# Side-chain fit between a minibinder and a Death-on-curing family protein

The chemical problem at this site was to cover a nonpolar, largely helical surface while also accommodating the charged and polar groups around it. The target was a Death-on-curing family protein from *Secundilactobacillus*, and the binder a three-helix miniprotein of 78 residues.

Target sequence: MRYLTADELVAINSHLALKEGKQPGIAKAEQLNKIIAVPQANFYDHSLREMVANKTGFLLAAIISGKPFSTNNLQTAVIAVAALADLNDYELTFSTSQLADLAVELEHTDSEAIDYDRLFKLFDANLKMK

Starting binder: MSEEEKKKAEELKVFIEFFSERSMEKIREIFRLVRELKKIGPDDAEEKFELKQALLKLLKDFSDEYDKYKKKQLKEKK

Computed backbone of the complex, before any changes:
Amino acid sequence: MRYLTADELVAINSHLALKEGKQPGIAKAEQLNKIIAVPQANFYDHSLREMVANKTGFLLAAIISGKPFSTNNLQTAVIAVAALADLNDYELTFSTSQLADLAVELEHTDSEAIDYDRLFKLFDANLKMK
Amino acid sequence: MSEEEKKKAEELKVFIEFFSERSMEKIREIFRLVRELKKIGPDDAEEKFELKQALLKLLKDFSDEYDKYKKKQLKEKK
Repeated sequence: MRYLTADELVAINSHLALKEGKQPGIAKAEQLNKIIAVPQANFYDHSLREMVANKTGFLLAAIISGKPFSTNNLQTAVIAVAALADLNDYELTFSTSQLADLAVELEHTDSEAIDYDRLFKLFDANLKMK
Repeated sequence: MSEEEKKKAEELKVFIEFFSERSMEKIREIFRLVRELKKIGPDDAEEKFELKQALLKLLKDFSDEYDKYKKKQLKEKK
């Protein structure tokens, strides 16, 4: 499975900040490091689809809850999950409303209360091979 | 959801709609330039500068298109 790098996440976030006259950058470097260092534990018993569904769900929650960037964490997160799926030959099939509502829900959920099993099931149900 | 949450969700819906109407090709090109920048050794500053400028242009163009889209959406809601 192809993962996003820290530089790729920073590139997504940087363009979102330049237009608004906002200060672009990493607000919490340790959170960004955790996001890219997500256990790449052996998933030899998982299919590529299951790995993509797991990692896209985690990535959305991790950026939104961890807030590694100074601004635009919501927008960065939704681009990042779409890009991660695309890099692995998948496409997210959420409606615009489904993804926006999920992202805002995650923003208002304590990091310890995030239900990662539910996220996996949501992304698995909204993933299509290209 | 609170009124603040509803407003955030609506703003994000407009952003996702804009992104969905654009090809993933721009994001792939941004990632390609990031990869090319990593391949360039520290000794080739001129090539690094040129690639950084190309990356900044793509990011600026995407941002300008989003602003136009937002303005268009406001007019259409009226």

Initially, binder helix 1 lay across target L74, V78, I79 and A100. Helix 2 met target D7, E8, I12 and D86, while helix 3 reached target H15 and K19. Each trial applied a set of changes to the parent, the best binder up to that point. All structures were predicted, and every effect came from comparing computed interfaces rather than from measurement.

## Helix 1 and the surface around target A100

Modeling suggested that, upon K13E+E76K, the binder retained its affinity for the target. Binder K13, on helix 1, had rested against target T96. Glutamate hydrogen-bonded to that threonine and also reached target S97, while position 76 on helix 3 made no lasting contact in either form. The extra polar interaction brought no evident return, perhaps because water competes for such groups, and the starting design remained the parent.

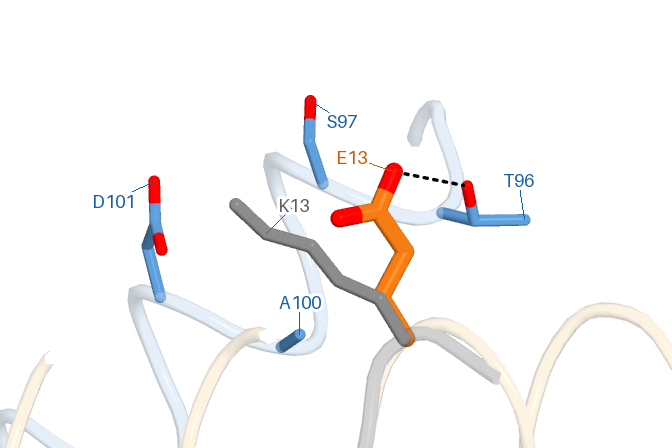
K13E beside target T96, S97, A100 and D101, with the old side chain in gray, the new in orange and target residues in blue. In every panel, a dashed line is a polar contact in that particular model; only those that persist from model to model count as bonds in the text.

The binder bearing A9Y+L12F+L59W was predicted to hold the target better than the parent. On helix 1, A9 had only grazed the target, whereas tyrosine lay against target A100 and hydrogen-bonded to D101. F12 kept the leucine's contacts with target L74, V78 and A100, exchanging Q75 for A103. On helix 3, W59 added target I12 to the existing H15 contact. The larger rings plausibly covered more nonpolar surface, outweighing the packing lost by binder E5 and K8, although their individual shares were unresolved. All three changes were carried forward.

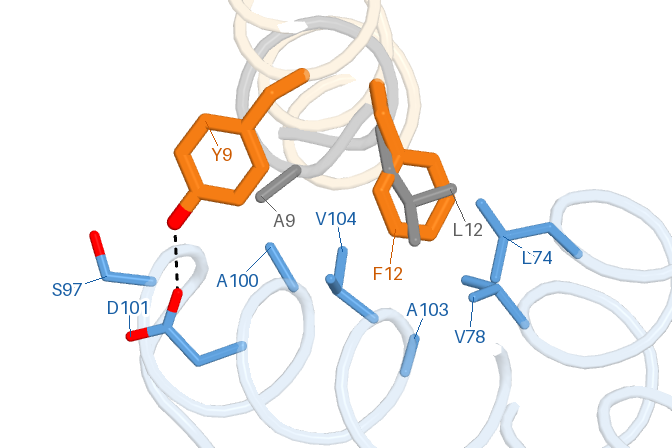
L12F and A9Y among target L74, V78, A100, D101, A103 and V104.

Following I16F+E17V, the binder was expected to bind much less tightly. Binder I16 had nestled among target V78, T96, L99 and A100. Phenylalanine lost the A100 contact, and binder Y9 left target A100 and D101 for L74 and E107. Although V17 met target T96 more closely than the glutamate had, the rearrangement suggested that a rigid ring fitted poorly at position 16. The parent was kept.

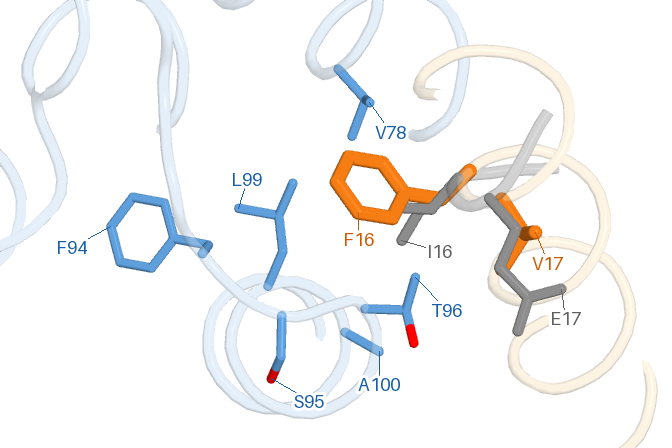
I16F and E17V near target V78, T96, L99 and A100.

## Helices 2 and 3, around target I12 and H15

The computed effect of I30F+I40A on binding was positive. Binder I30, on helix 2, had made no persistent contact, but phenylalanine reached target A11, I12 and H15. Position 40, in a loop, stayed clear of the target before and after. Burial of this additional surface by the ring was the likelier explanation, though it was not tested alone. Both changes entered the parent.

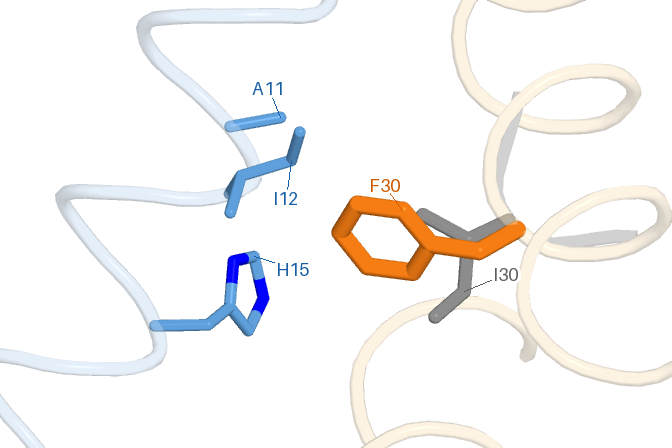
I30F against target A11, I12 and H15.

F31L+K60N likely gave a better binder than the parent, according to the model. On helix 2, F31 had spread across target L4, E8, I12, A83 and L87, of which leucine retained only E8 and I12. N60 on helix 3 brushed target K19, whose salt bridge passed from binder D67 to D64. These contacts did not readily explain the gain, although removing a lysine near target K19 may have eased repulsion. The pair was carried forward.

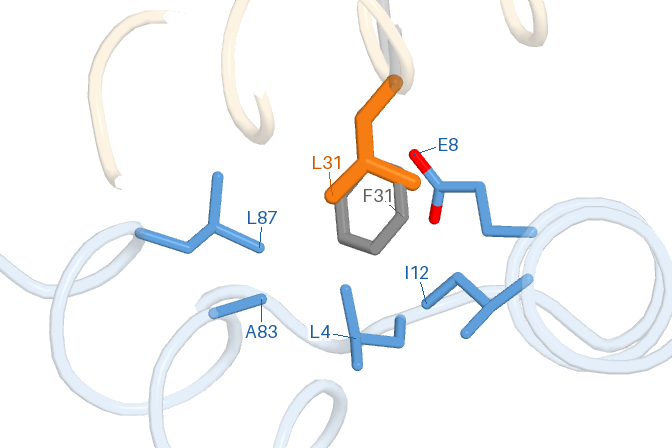
F31L with target L4, E8, I12, A83 and L87.

The E10I+E25K mutant looked essentially unchanged in predicted affinity. Neither position 10 on helix 1 nor position 25 on helix 2 engaged the target consistently, before or after. Binder K13 gained a hydrogen bond to target S97 without apparent benefit. Removing or reversing a charge away from the interface seemed to matter little here, and the parent stood.

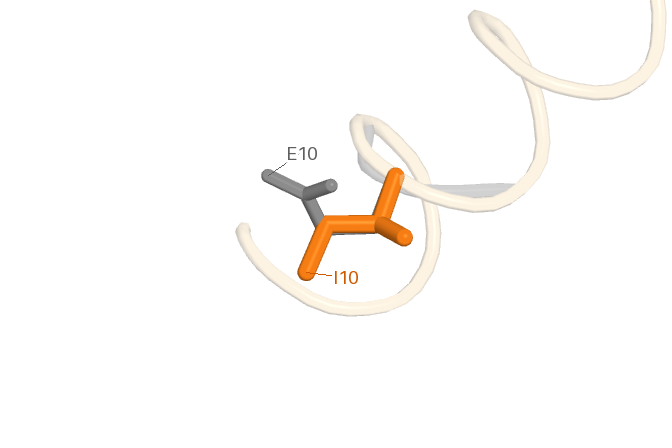
E10I, with no target residue close enough to be drawn.

Modeling indicated that, upon V34Y+W59Y, the binder lost much of its affinity. Y34 on helix 2 touched the same target residues as valine: D7, E8 and A11. In the parent, W59 now lay against target H15 and L16 and hydrogen-bonded to the H15 backbone, but tyrosine kept only the H15 packing. Binder L31 also lost target I12. Reduced coverage at 59, crowding at 34 or both could have been responsible, and the changes were discarded.

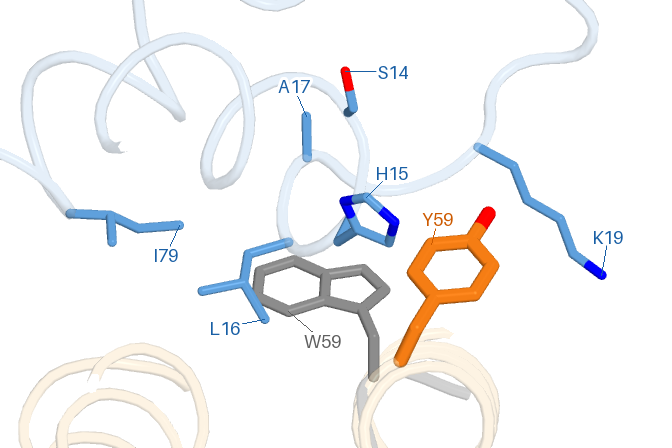
W59Y near target H15, L16, K19 and I79.

The binder bearing E21H+F30Y+K38Q was predicted to hold the target less well than the parent. H21 on helix 1 hydrogen-bonded to target T96, which glutamate had scarcely reached. Y30 preserved the phenylalanine's packing and added hydrogen bonds to target H15 and the A11 backbone. Q38 on helix 2 replaced a salt bridge to target D7 with a hydrogen bond. The new bonds may not have repaid the lost charge pairing or the cost of stripping water from a hydroxyl. None of the changes was kept.

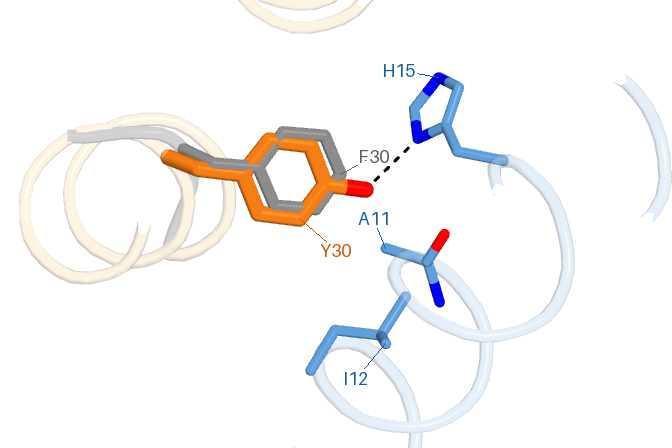
F30Y beside target A11, I12 and H15.

## The hollow between target V78 and T96

Following I16Y+D67F, the binder was expected to bind less tightly. Tyrosine gave up the isoleucine's contacts with target V78 and A100, reaching instead toward S95 and F94 and hydrogen-bonding to the F94 backbone. Binder Y9 again left target A100 and D101. On helix 3, F67 lay against target K19, which aspartate had only skimmed. As with phenylalanine, a ring at 16 appeared to disturb the seating of helix 1, and the parent was retained.

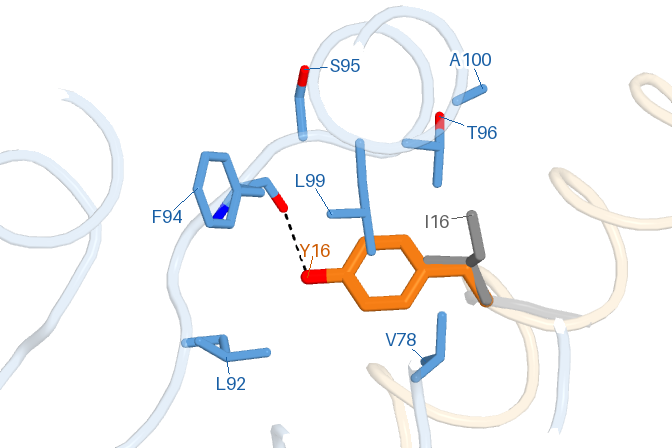
I16Y among target V78, F94, S95, T96, L99 and A100.

The computed effect of Y9L+I16F+F30Y was strongly negative. In the parent, Y9 had engaged target A100, V104 and D101, I16 had occupied the hollow beside V78, and F30 had covered A11, I12 and H15. The variant could not be placed on the target reliably, so its contacts could not be interpreted. I16F and F30Y had each appeared in an earlier unfavorable trial, but no single cause could be assigned, and the set was dropped.

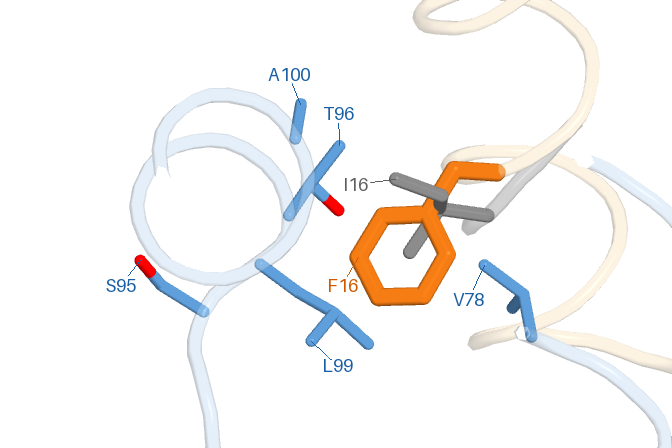
I16F with target V78, T96, L99 and A100.

K13D+I16L left the binder likely on par with the parent in modeled affinity. Leucine preserved the isoleucine's contacts with target V78, T96, L99 and A100, suggesting that the hollow accepted an aliphatic side chain of this size with either branching pattern. D13 lost the lysine's packing on target T96 and only grazed A100. Binder Y9 lost its hydrogen bond to target D101 here too, so that loss alone was unlikely to explain the earlier declines. The parent was unchanged.

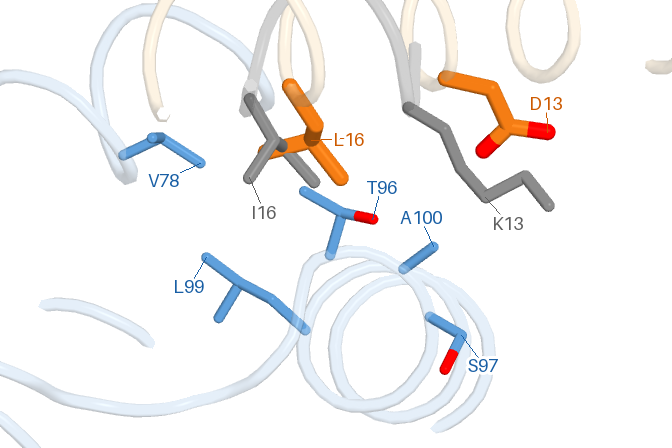
I16L and K13D near target V78, T96, S97, L99 and A100.

## The flanks at target E8, H15 and D101

The E17G+L31M+W59L mutant looked like a large step backward in predicted binding. Position 17 remained marginal to target T96, though glycine tends to destabilize a helix. Relative to leucine, M31 exchanged target I12 for L4 and A83 while keeping E8. L59 touched target H15 but lost both L16 and the backbone hydrogen bond, as tyrosine had. Any of these could have contributed, and none was adopted.

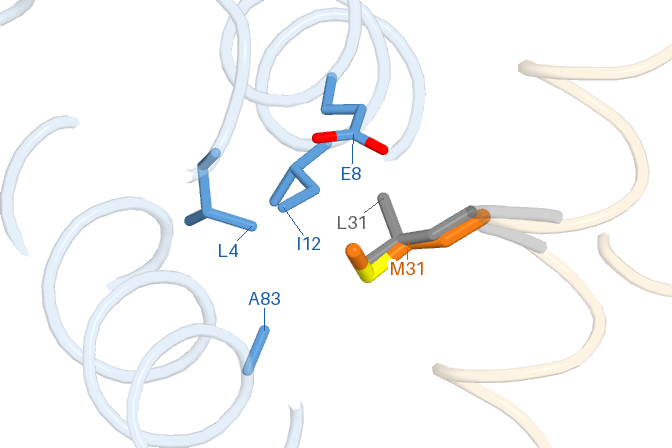
L31M among target L4, E8, I12 and A83.

Modeling suggested that, upon Y9R+W59V, the binder lost considerable affinity. R9 formed a salt bridge with target D101 but gave up the tyrosine's packing on A100 and V104. V59 retained only its packing on target H15. An exposed ion pair was probably poor compensation for the surface that two aromatic rings had covered, and the parent was kept.

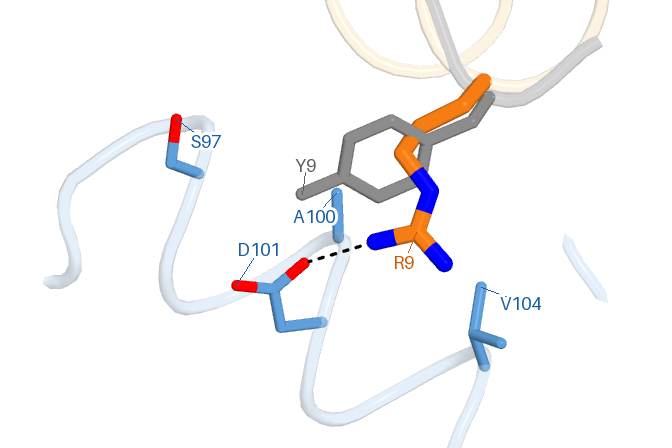
Y9R beside target S97, A100, D101 and V104.

The binder bearing M24L+L31Q was predicted to hold the target far less well. M24, in the loop between helices 1 and 2, had spanned target A82, A83 and D86, whereas the shorter leucine reached only A82. Q31 lost target I12 and merely skimmed L4, E8 and A83. Binder V34 and R35 also lost packing, which suggested that helix 2 had loosened. Both changes were rejected.

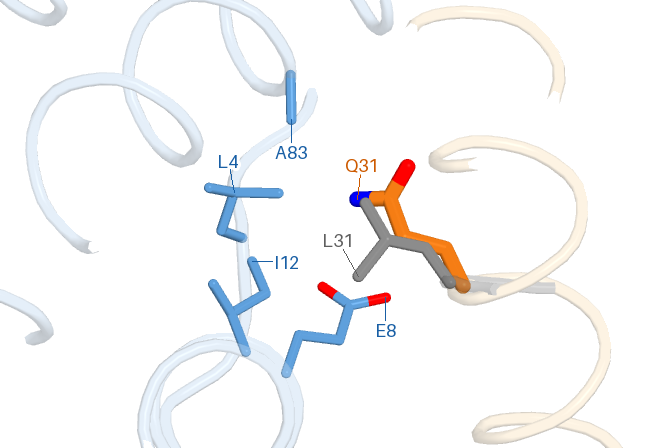
L31Q near target L4, E8, I12 and A83.

Following L31K+R35Y, the binder was expected to bind much more weakly. K31 left target E8 and I12 for D86 and L87, forming a salt bridge and a backbone hydrogen bond with D86. Y35 on helix 2 lost the arginine's salt bridge to target E8 and only brushed R2. The binder shifted on the target, and its M24 parted from target A82 and A83. The new ion pair seemed to come at the expense of the wider fit, so the parent stood.

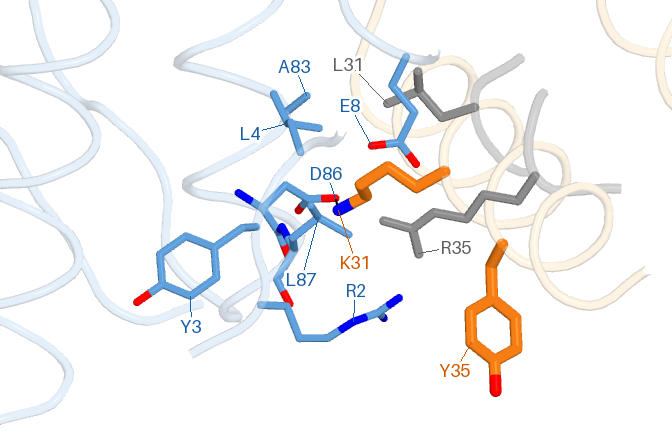
L31K and R35Y with target R2, E8, D86 and L87.

## The middle of the site, from target I79 to H15

The computed effect of F19L+L55R on binding was positive. On helix 1, F19 had touched only target I79, while leucine met both V78 and I79. On helix 3, R55 settled against target H15, which leucine had hardly reached. Binder F15 and I27 lost some packing, but R28 gained target L87. A closer aliphatic fit at 19 and the longer reach of arginine were both plausible contributors, and the two were carried forward together.

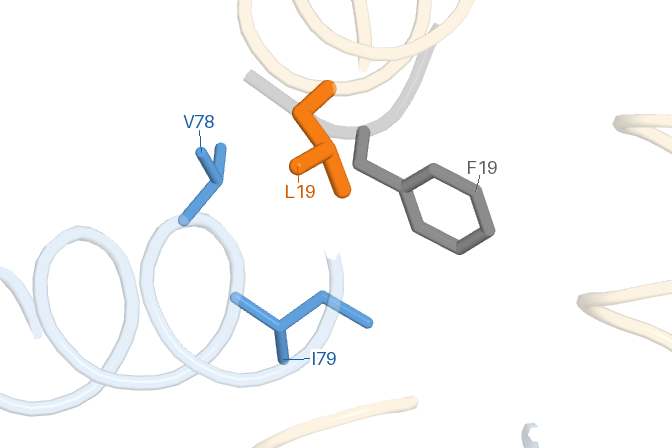
F19L against target V78 and I79.

E17D+L56D likely left the binder on par with the parent in predicted affinity. Both original residues had been at the margin of contact. D17 on helix 1 now hydrogen-bonded to target T96, and D56 on helix 3 to target H15, while binder W59 lost its bond to the H15 backbone. These polar gains and losses may have offset one another, and the parent was retained.

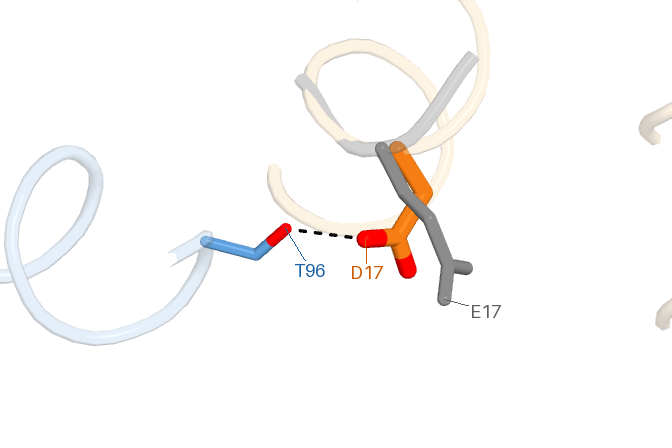
E17D beside target T96.

## Requirements of the site

The best design carried A9Y+L12F+F19L+I30F+F31L+I40A+L55R+L59W+K60N. It was predicted to bind far better than the starting binder, with a confidently modeled interface.

Final binder: MSEEEKKKYEEFKVFIEFLSERSMEKIREFLRLVRELKKAGPDDAEEKFELKQARLKLWNDFSDEYDKYKKKQLKEKK

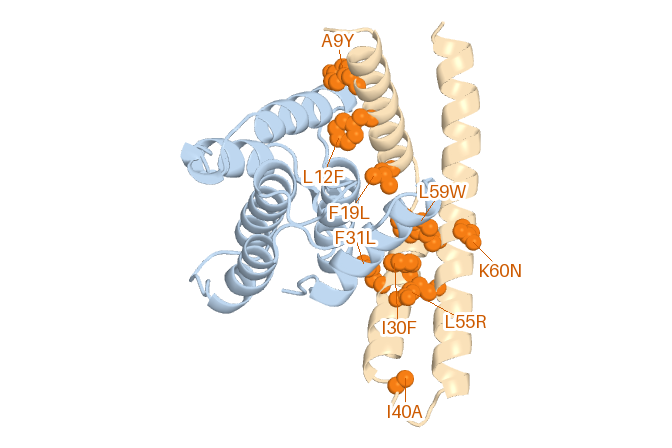
The final complex, with the target in pale blue, the binder in pale orange and side chains that differ from the start as orange spheres.

Because changes were always combined, the preferences at single positions remained inferences. On binder helix 1, the predictions favored aromatic Y9 and F12 over the surface around target A100, isoleucine or leucine at 16 between target V78 and T96, and leucine at 19 against target V78 and I79. Across the rest of the binder, they favored F30 over target A11, I12 and H15, L31 against target I12, and the broad ring of W59 over target H15 and L16, with R55 nearby. Binder M24 covered target A82 and A83, while binder R28, R35, K38 and D64 paired with target D86, E8, D7 and K19, respectively.

The predictions disfavored variants with a ring at binder position 16, a polar or charged residue at 31, or anything smaller than tryptophan at 59. Added hydrogen bonds at the margins generally brought little. Overall, they favored nonpolar side chains sized to each part of the surface, with the surrounding salt bridges preserved.